# Tuning a nanobody against a bacterial ribosomal subunit interface protein

A lysine on one strand of the target, a bacterial ribosomal subunit interface protein, is the hub of this site: the starting nanobody surrounds it with aromatic rings, an acidic side chain and backbone hydrogen bonds.

Target: MIIQFNTGDVTFFEEDQQYFEKRLQGITKYLGKHAGDEDSVRIEVKLSKDKHHSGDKFHGKLYMTSPHGGKFMAEADNEDIKGLADKLKKSLREQVIKFNETH

Starting nanobody: DVQLVESGGGLVQPGGSLRLSCAASGFTFSNYFMGWFRQAPGKEREFIGSIVPEGDFTFYAVSEKGRFTISRDNSKNTLYLQMNSLRPEDTAVYYCAADQIKEGSIDWDYWGQGTLVTVSS

Backbone model:
């Protein structure tokens, strides 16, 4: 699994990247037979500063593509980067589990 | 109604290059995930790659190994596939596809009719 980050104007430290990678690393087990070879699943994470009146600081959008044309998108807001990673993982995991049940 | 129309296919010698286009109409192009597929005679349809709605990230099937480039121009509602170092094994009908991702899926909502690429000496 290969993960690419587009951080825009968000300050994004190496430990933030490592946290995202750790949280997302298990997603391929939920894809099962759809994961393909180890490096065939790709994830892009896009970060931006969020100025909603709700107080959330960061916006994240995630795209995942599997080797046979499977495609997934998750989107979330959070006050910090680690909480954002947790929300994006939760959303992505739910979608992948549902996908695997229907395919 | 939605239409996806591929063009740019034809006969090319091994080692040559082609640029395929996919003209889209009937939907808000910039909201759609776009993809390229191909189907060689007697084979299943094969995923080539895809590009996110924003156009700034692309995903490629490992089998193409860097010979192909996907891009899009959202101001022209057009998807592109640049194919370089073409080989006889690239002979196939090439399809563009579109999907507005609402939940994870391997299925694509809309498909073009295809354009034939023949690579032969």
């Amino acid at each position: 699994m290969i993960i690419q980050f587009n951080t825009g104007d968000v300050t994004f430290f190496e430990e933030d990247q490592q946290y995202f990678e750790k949280r997302l690393q298990g997603i391929t087990k939920y894809l099962g037979k759809h994961a393909g070879d180890e490096d065939s699943v790709r994830i892009e994470v896009k970060l931006s500063k969020d100025k909603h009146h709700s107080g959330d600081k960061f916006h994240g959008k995630l795209y995942m593509t599997s080797p046979h044309g499977g495609k997934f998108m998750a989107e979330a807001d959070n006050e910090d980067i680690k909480g954002l990673a947790d929300k994006l993982k939760k959303s992505l995991r739910e979608q992948v589990i549902k996908f695997n049940e229907t395919h | 109604d939605v239409q996806l129309v591929e063009s740019g296919g034809g006969l090319v010698q091994p080692g040559g290059s082609l640029r395929l286009s996919c003209a889209a109409s009937g939907f808000t192009f910039s909201n759609y995930f776009m993809g390229w597929f191909r189907q060689a005679p007697g084979k299943e349809r094969e995923f080539i790659g895809s590009i996110v709605p924003e156009g700034d990230f692309t995903f490629y099937a490992v089998s193409e190994k860097g010979r192909f480039t996907i891009s899009r121009d959202n101001s022209k509602n057009t998807l592109y596939l640049q194919m370089n170092s073409l080989r006889p094994e690239d002979t196939a009908v090439y399809y563009c596809a579109a999907d507005q991702i609402k939940e994870g899926s391997i299925d694509w909502d809309y498909w073009g009719q295809g354009t034939l690429v023949t690579v032969s000496s």

All structures and binding changes here are computed by a model, not measured. Numbering is sequential along each chain, with no antibody scheme. Each design mutates the incumbent, the best binder so far, and is compared with it.

## I to E at position 106

What does an acid do at this CDR3 position?

Prediction: The design comes out ahead and becomes the incumbent. Isoleucine lies against target H68 and F99. Glutamate keeps F99, touches target G70 and hydrogen-bonds to target H34, suggesting that this spot welcomes a polar tip.

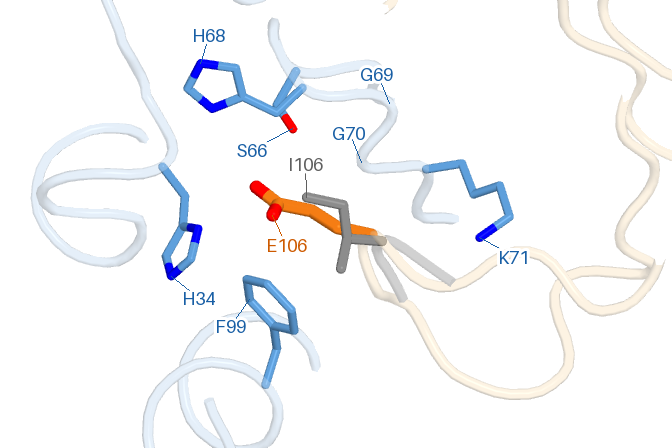
I (gray) to E (orange) at position 106, with target residues including H34, H68 and F99 in blue. Dashes in these pictures mark polar contacts in a single prediction; the discussion ignores those that don't recur across predictions.

## G to S at position 55

How does adding a hydroxyl in CDR2 fare?

Prediction: It scores below the incumbent. Glycine has no steady contact, whereas serine hydrogen-bonds to target E44. However, binder E54 loses its hydrogen bond and packing with target Y63, which may outweigh the gain.

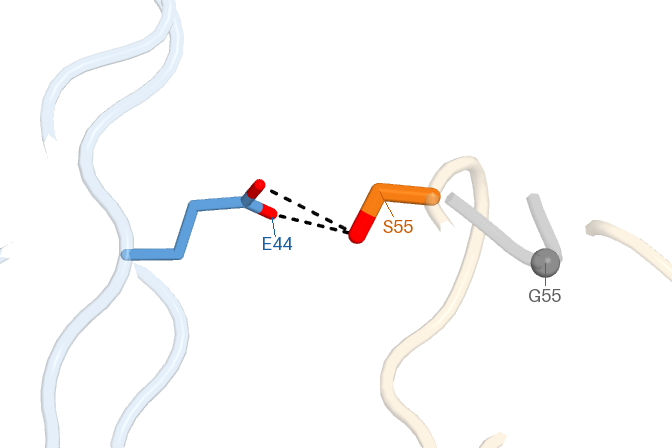
G to S at position 55, with target E44.

## S to W at position 105

What follows from a large ring in CDR3?

Prediction: A far weaker binder is expected. Serine pairs its backbone with target K71 and touches target F99. Tryptophan yields no reliable pose, perhaps because it disturbs that pairing.

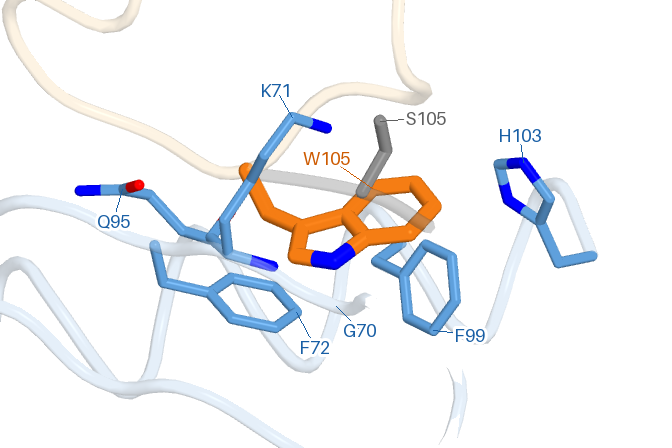
S to W at position 105, laid onto the earlier pose beside target K71 and F99.

## F to R at position 57

How does a positive charge fare in CDR2?

Prediction: It falls far behind. Phenylalanine rests on target Q4 and E44. Arginine could in principle pair with that acid, but no dependable complex emerges, so flat ring packing may matter more.

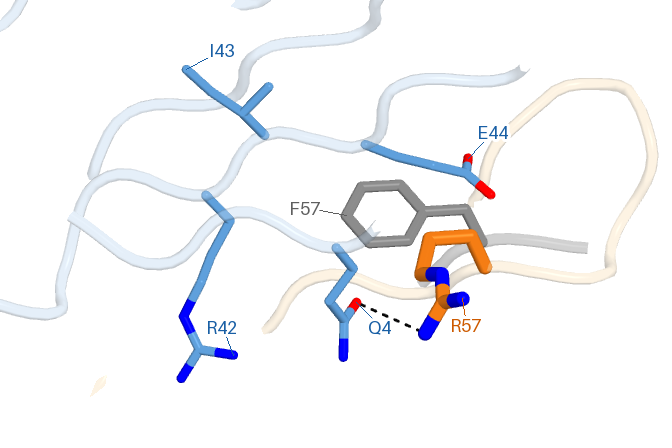
F to R at position 57, with target Q4, R42 and E44.

## S to M at position 105

What about a flexible, nonpolar side chain?

Prediction: Modelled binding is greatly reduced, and the binder cannot be placed with confidence. Flexibility apparently does not make up for serine's fit beside target K71 and F99.

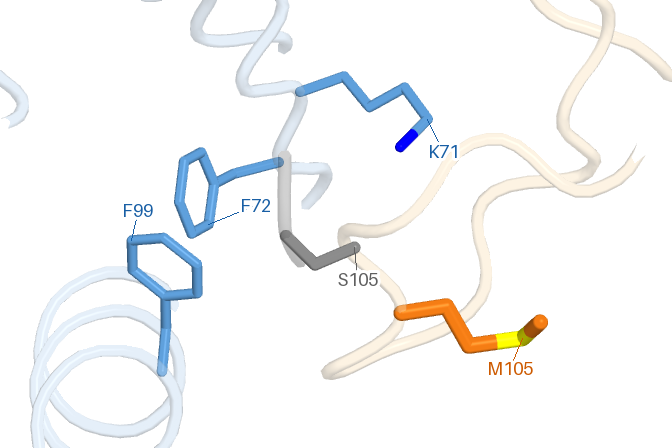
S to M at position 105, laid onto the earlier pose beside target K71, F72 and F99.

## F to N at position 59

What happens when a CDR2 ring becomes an amide?

Prediction: Computed binding improves, and the mutation is kept. Phenylalanine only packs against target R42 and T65. Asparagine hydrogen-bonds to target T65 and the S66 backbone, while binder F57 gains contact with target R42 and I43. This strand seems to suit a small polar partner.

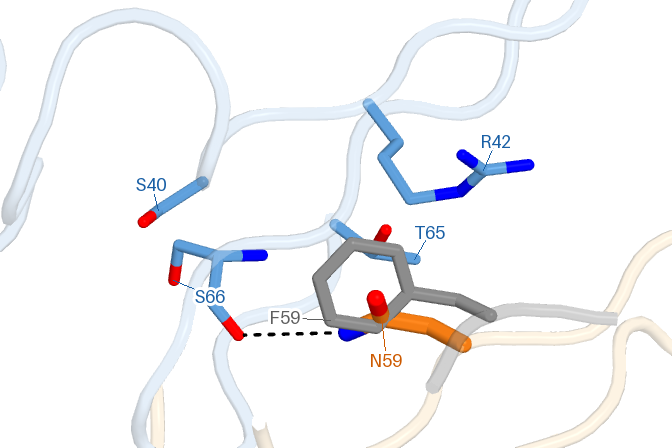
F to N at position 59, with target R42, T65 and S66.

## D to Y at position 99, S to D at 105, W to Q at 108

How do these CDR3 mutations fare together?

Prediction: The design scores far below the incumbent, with no trustworthy pose. All three original residues hold target K71, through a salt bridge, backbone bonds and ring packing respectively. The blame cannot be divided.

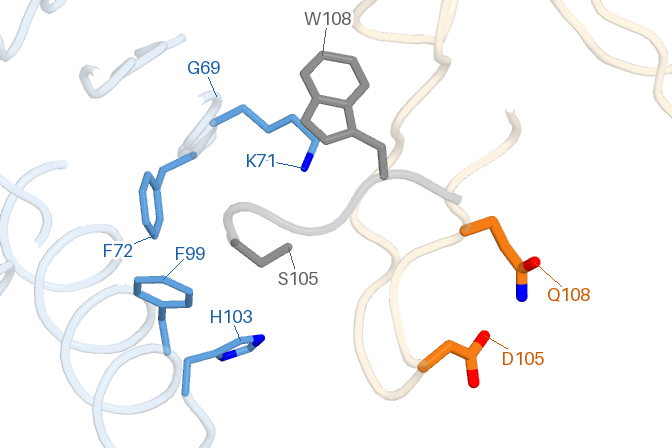
S to D at position 105 and W to Q at 108, laid onto the earlier pose beside target G69 and K71.

## N to F at position 59, I to S at 101, E to D at 103

What if the ring returns and two CDR3 side chains shrink?

Prediction: A much weaker binder is expected, and its placement is uncertain. The mutations remove asparagine's hydrogen-bonding amide, trim the side chain lying along target K71 to M73, and shorten the acid paired with target K98. Any could contribute.

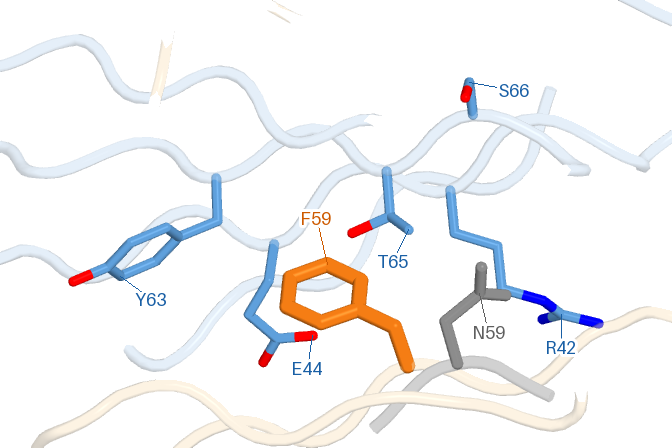
N to F at position 59, with target R42, T65 and S66.

## D to Q at position 107

Does this CDR3 charge matter?

Prediction: Modelled binding is essentially unchanged, and the incumbent stays. A hydrogen bond to target H103 disappears, but the binder's backbone still bonds to target K71, probably the more useful contact.

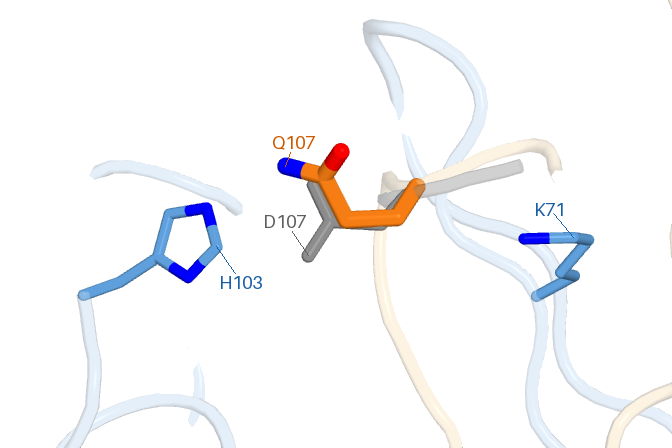
D to Q at position 107, with target K71 and H103.

## F to N at position 33

What happens when a CDR1 ring becomes an amide?

Prediction: The design comes out behind. Phenylalanine spans target Y63, T65 and K71, whereas asparagine only grazes K71. Binder S105 gains a hydrogen bond to that lysine, apparently too little to replace the ring's broad surface.

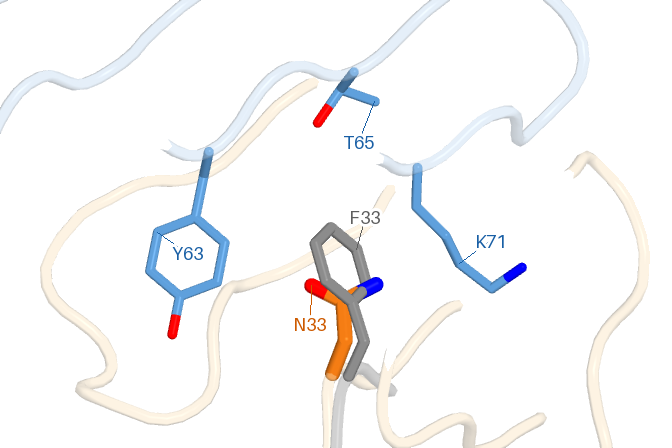
F to N at position 33, with target Y63, T65 and K71.

## D to N at position 107

How does aspartate's neutral counterpart compare?

Prediction: It scores about level and is not adopted. Like glutamine, asparagine loses target H103 and keeps the backbone bond to target K71, suggesting that the charge is dispensable.

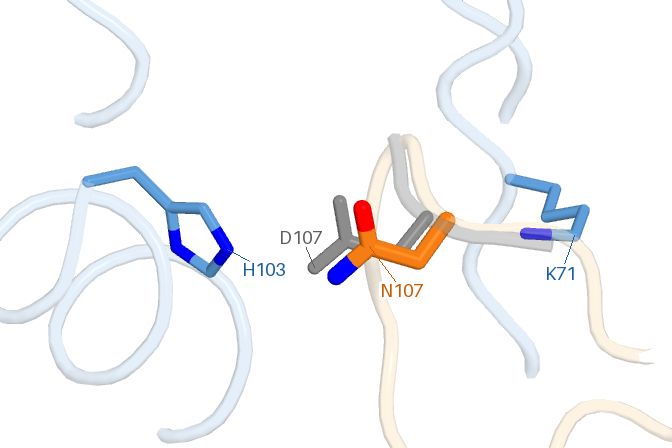
D to N at position 107, with target K71 and H103.

## G to S at position 55, G to L at 104, D to Q at 107

What if two earlier mutations join a CDR3 leucine?

Prediction: A stronger binder is expected, and all three carry forward. Where glycine 104 only brushes the surface, leucine nestles between the target's strands (M64, K71, F72) and helix (Q95, V96, F99). Binder S55 bonds to target E44 and Q107 keeps its backbone bond, while binder D56 loses its salt bridge to target K46. Burying leucine plausibly helps, since neither companion helped alone, but no design isolates it.

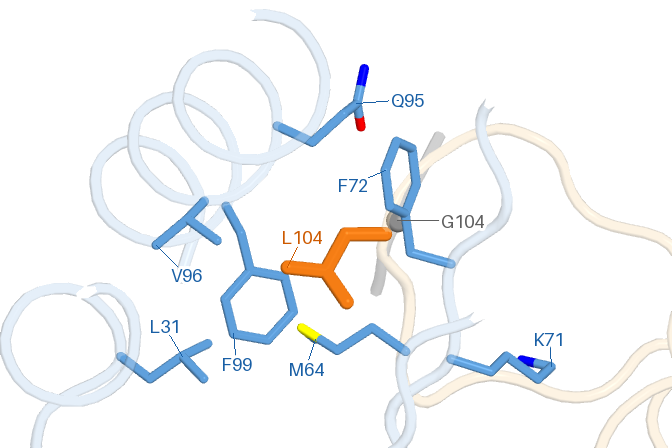
G to L at position 104, with target M64, F72, V96 and F99.

## W to E at position 108

How does an acid compare with this CDR3 ring?

Prediction: Computed binding drops steeply, and no convincing pose is found. Tryptophan bonds to the backbone of target G69 and lies against target K71. A complementary charge seemingly cannot replace that combination.

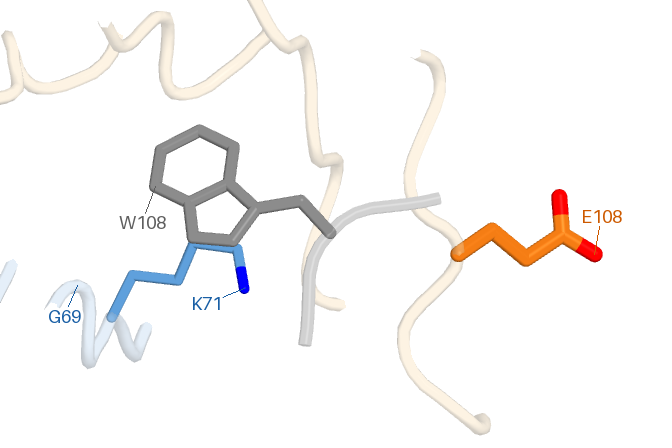
W to E at position 108, laid onto the earlier pose beside target G69 and K71.

## P to L at position 53

What does replacing this CDR2 proline do?

Prediction: The design scores below the incumbent. Proline touches target Y63, while leucine finds no lasting partner. The rigid ring may also help shape the loop.

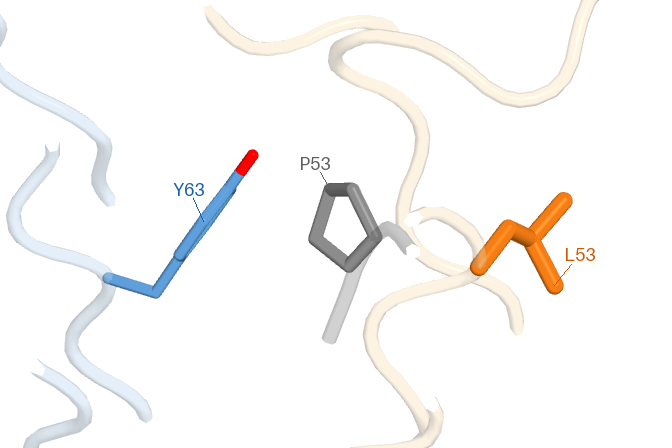
P to L at position 53, with target Y63.

## N to F at position 59, E to I at 106, Q to N at 107

How do two reversions and a shorter amide fare?

Prediction: They come out far behind. Position 59 loses hydrogen bonds to target S40 and T65, and 106 loses its bond to target H34, while 107 keeps its backbone bond. The lost polar contacts are a likely cause, though their shares are unknown.

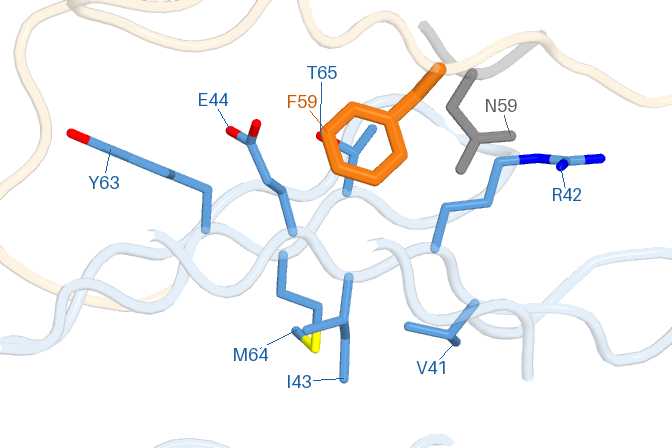
N to F at position 59, with target R42 and T65.

## N to T at position 59

How does a hydroxyl compare with the amide?

Prediction: The two score about the same, so asparagine stays. Threonine gives up the bonds to the target's backbone but still hydrogen-bonds to target T65, possibly the key feature. Binder T58 adds a backbone bond to target R42.

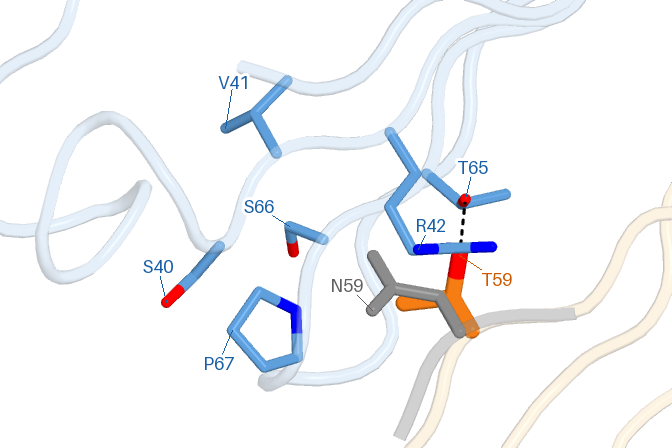
N to T at position 59, with target S40, R42 and T65.

## I to S at position 101

What does this CDR3 mutation do alone?

Prediction: It scores above the incumbent and is kept. Isoleucine simply rests against target K71. Serine retains that contact, hydrogen-bonds to the lysine and pairs backbones with target M73, perhaps because a smaller residue lets the loop approach. The gain comes even though binder E106 loses its bond to target H34.

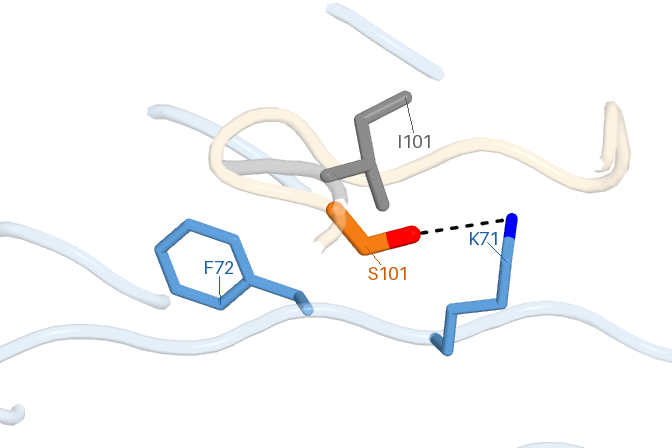
I to S at position 101, with target K71 and F72.

## S to A at position 105

What does removing just a hydroxyl do?

Prediction: A far weaker binder is expected. Serine's backbone bonds to target K71 give way to a glancing contact, and binder S101 loses its pairing with target M73. Smaller and larger replacements both score poorly, so serine may support the loop's shape, though the contacts do not show how.

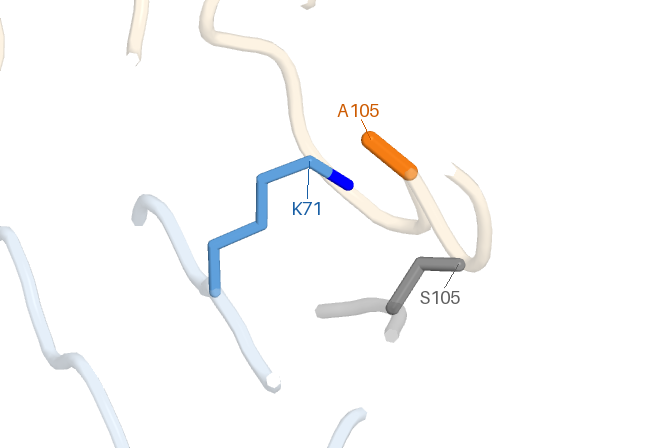
S to A at position 105 beside target K71, with the old binder laid onto the new pose.

## The best design

The overall best scores far above the start. It carries G to S at position 55, F to N at 59, I to S at 101, G to L at 104, I to E at 106 and D to Q at 107.

Final nanobody: DVQLVESGGGLVQPGGSLRLSCAASGFTFSNYFMGWFRQAPGKEREFIGSIVPESDFTNYAVSEKGRFTISRDNSKNTLYLQMNSLRPEDTAVYYCAADQSKELSEQWDYWGQGTLVTVSS

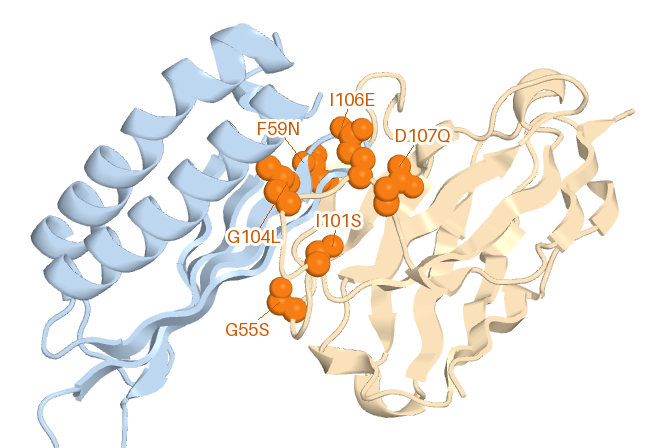
The final complex, with the target pale blue, the binder pale orange and mutated side chains as orange spheres.

## What this target wants

The predictions favor enclosing target K71 with binder F33, D99, S101 and W108, and pairing with its backbone through S105. They also favor binder P53 against target Y63, a ring at 57, a small hydrogen-bonding residue at 59 and glutamate over isoleucine at 106. Leucine at 104 appears to suit the groove between strands and helix, while 107 accepts D, N or Q.

They argue against replacing binder S105 or P53, and against trading the rings at 33, 57 and 108 for polar or charged groups, even when an opposite charge lies nearby.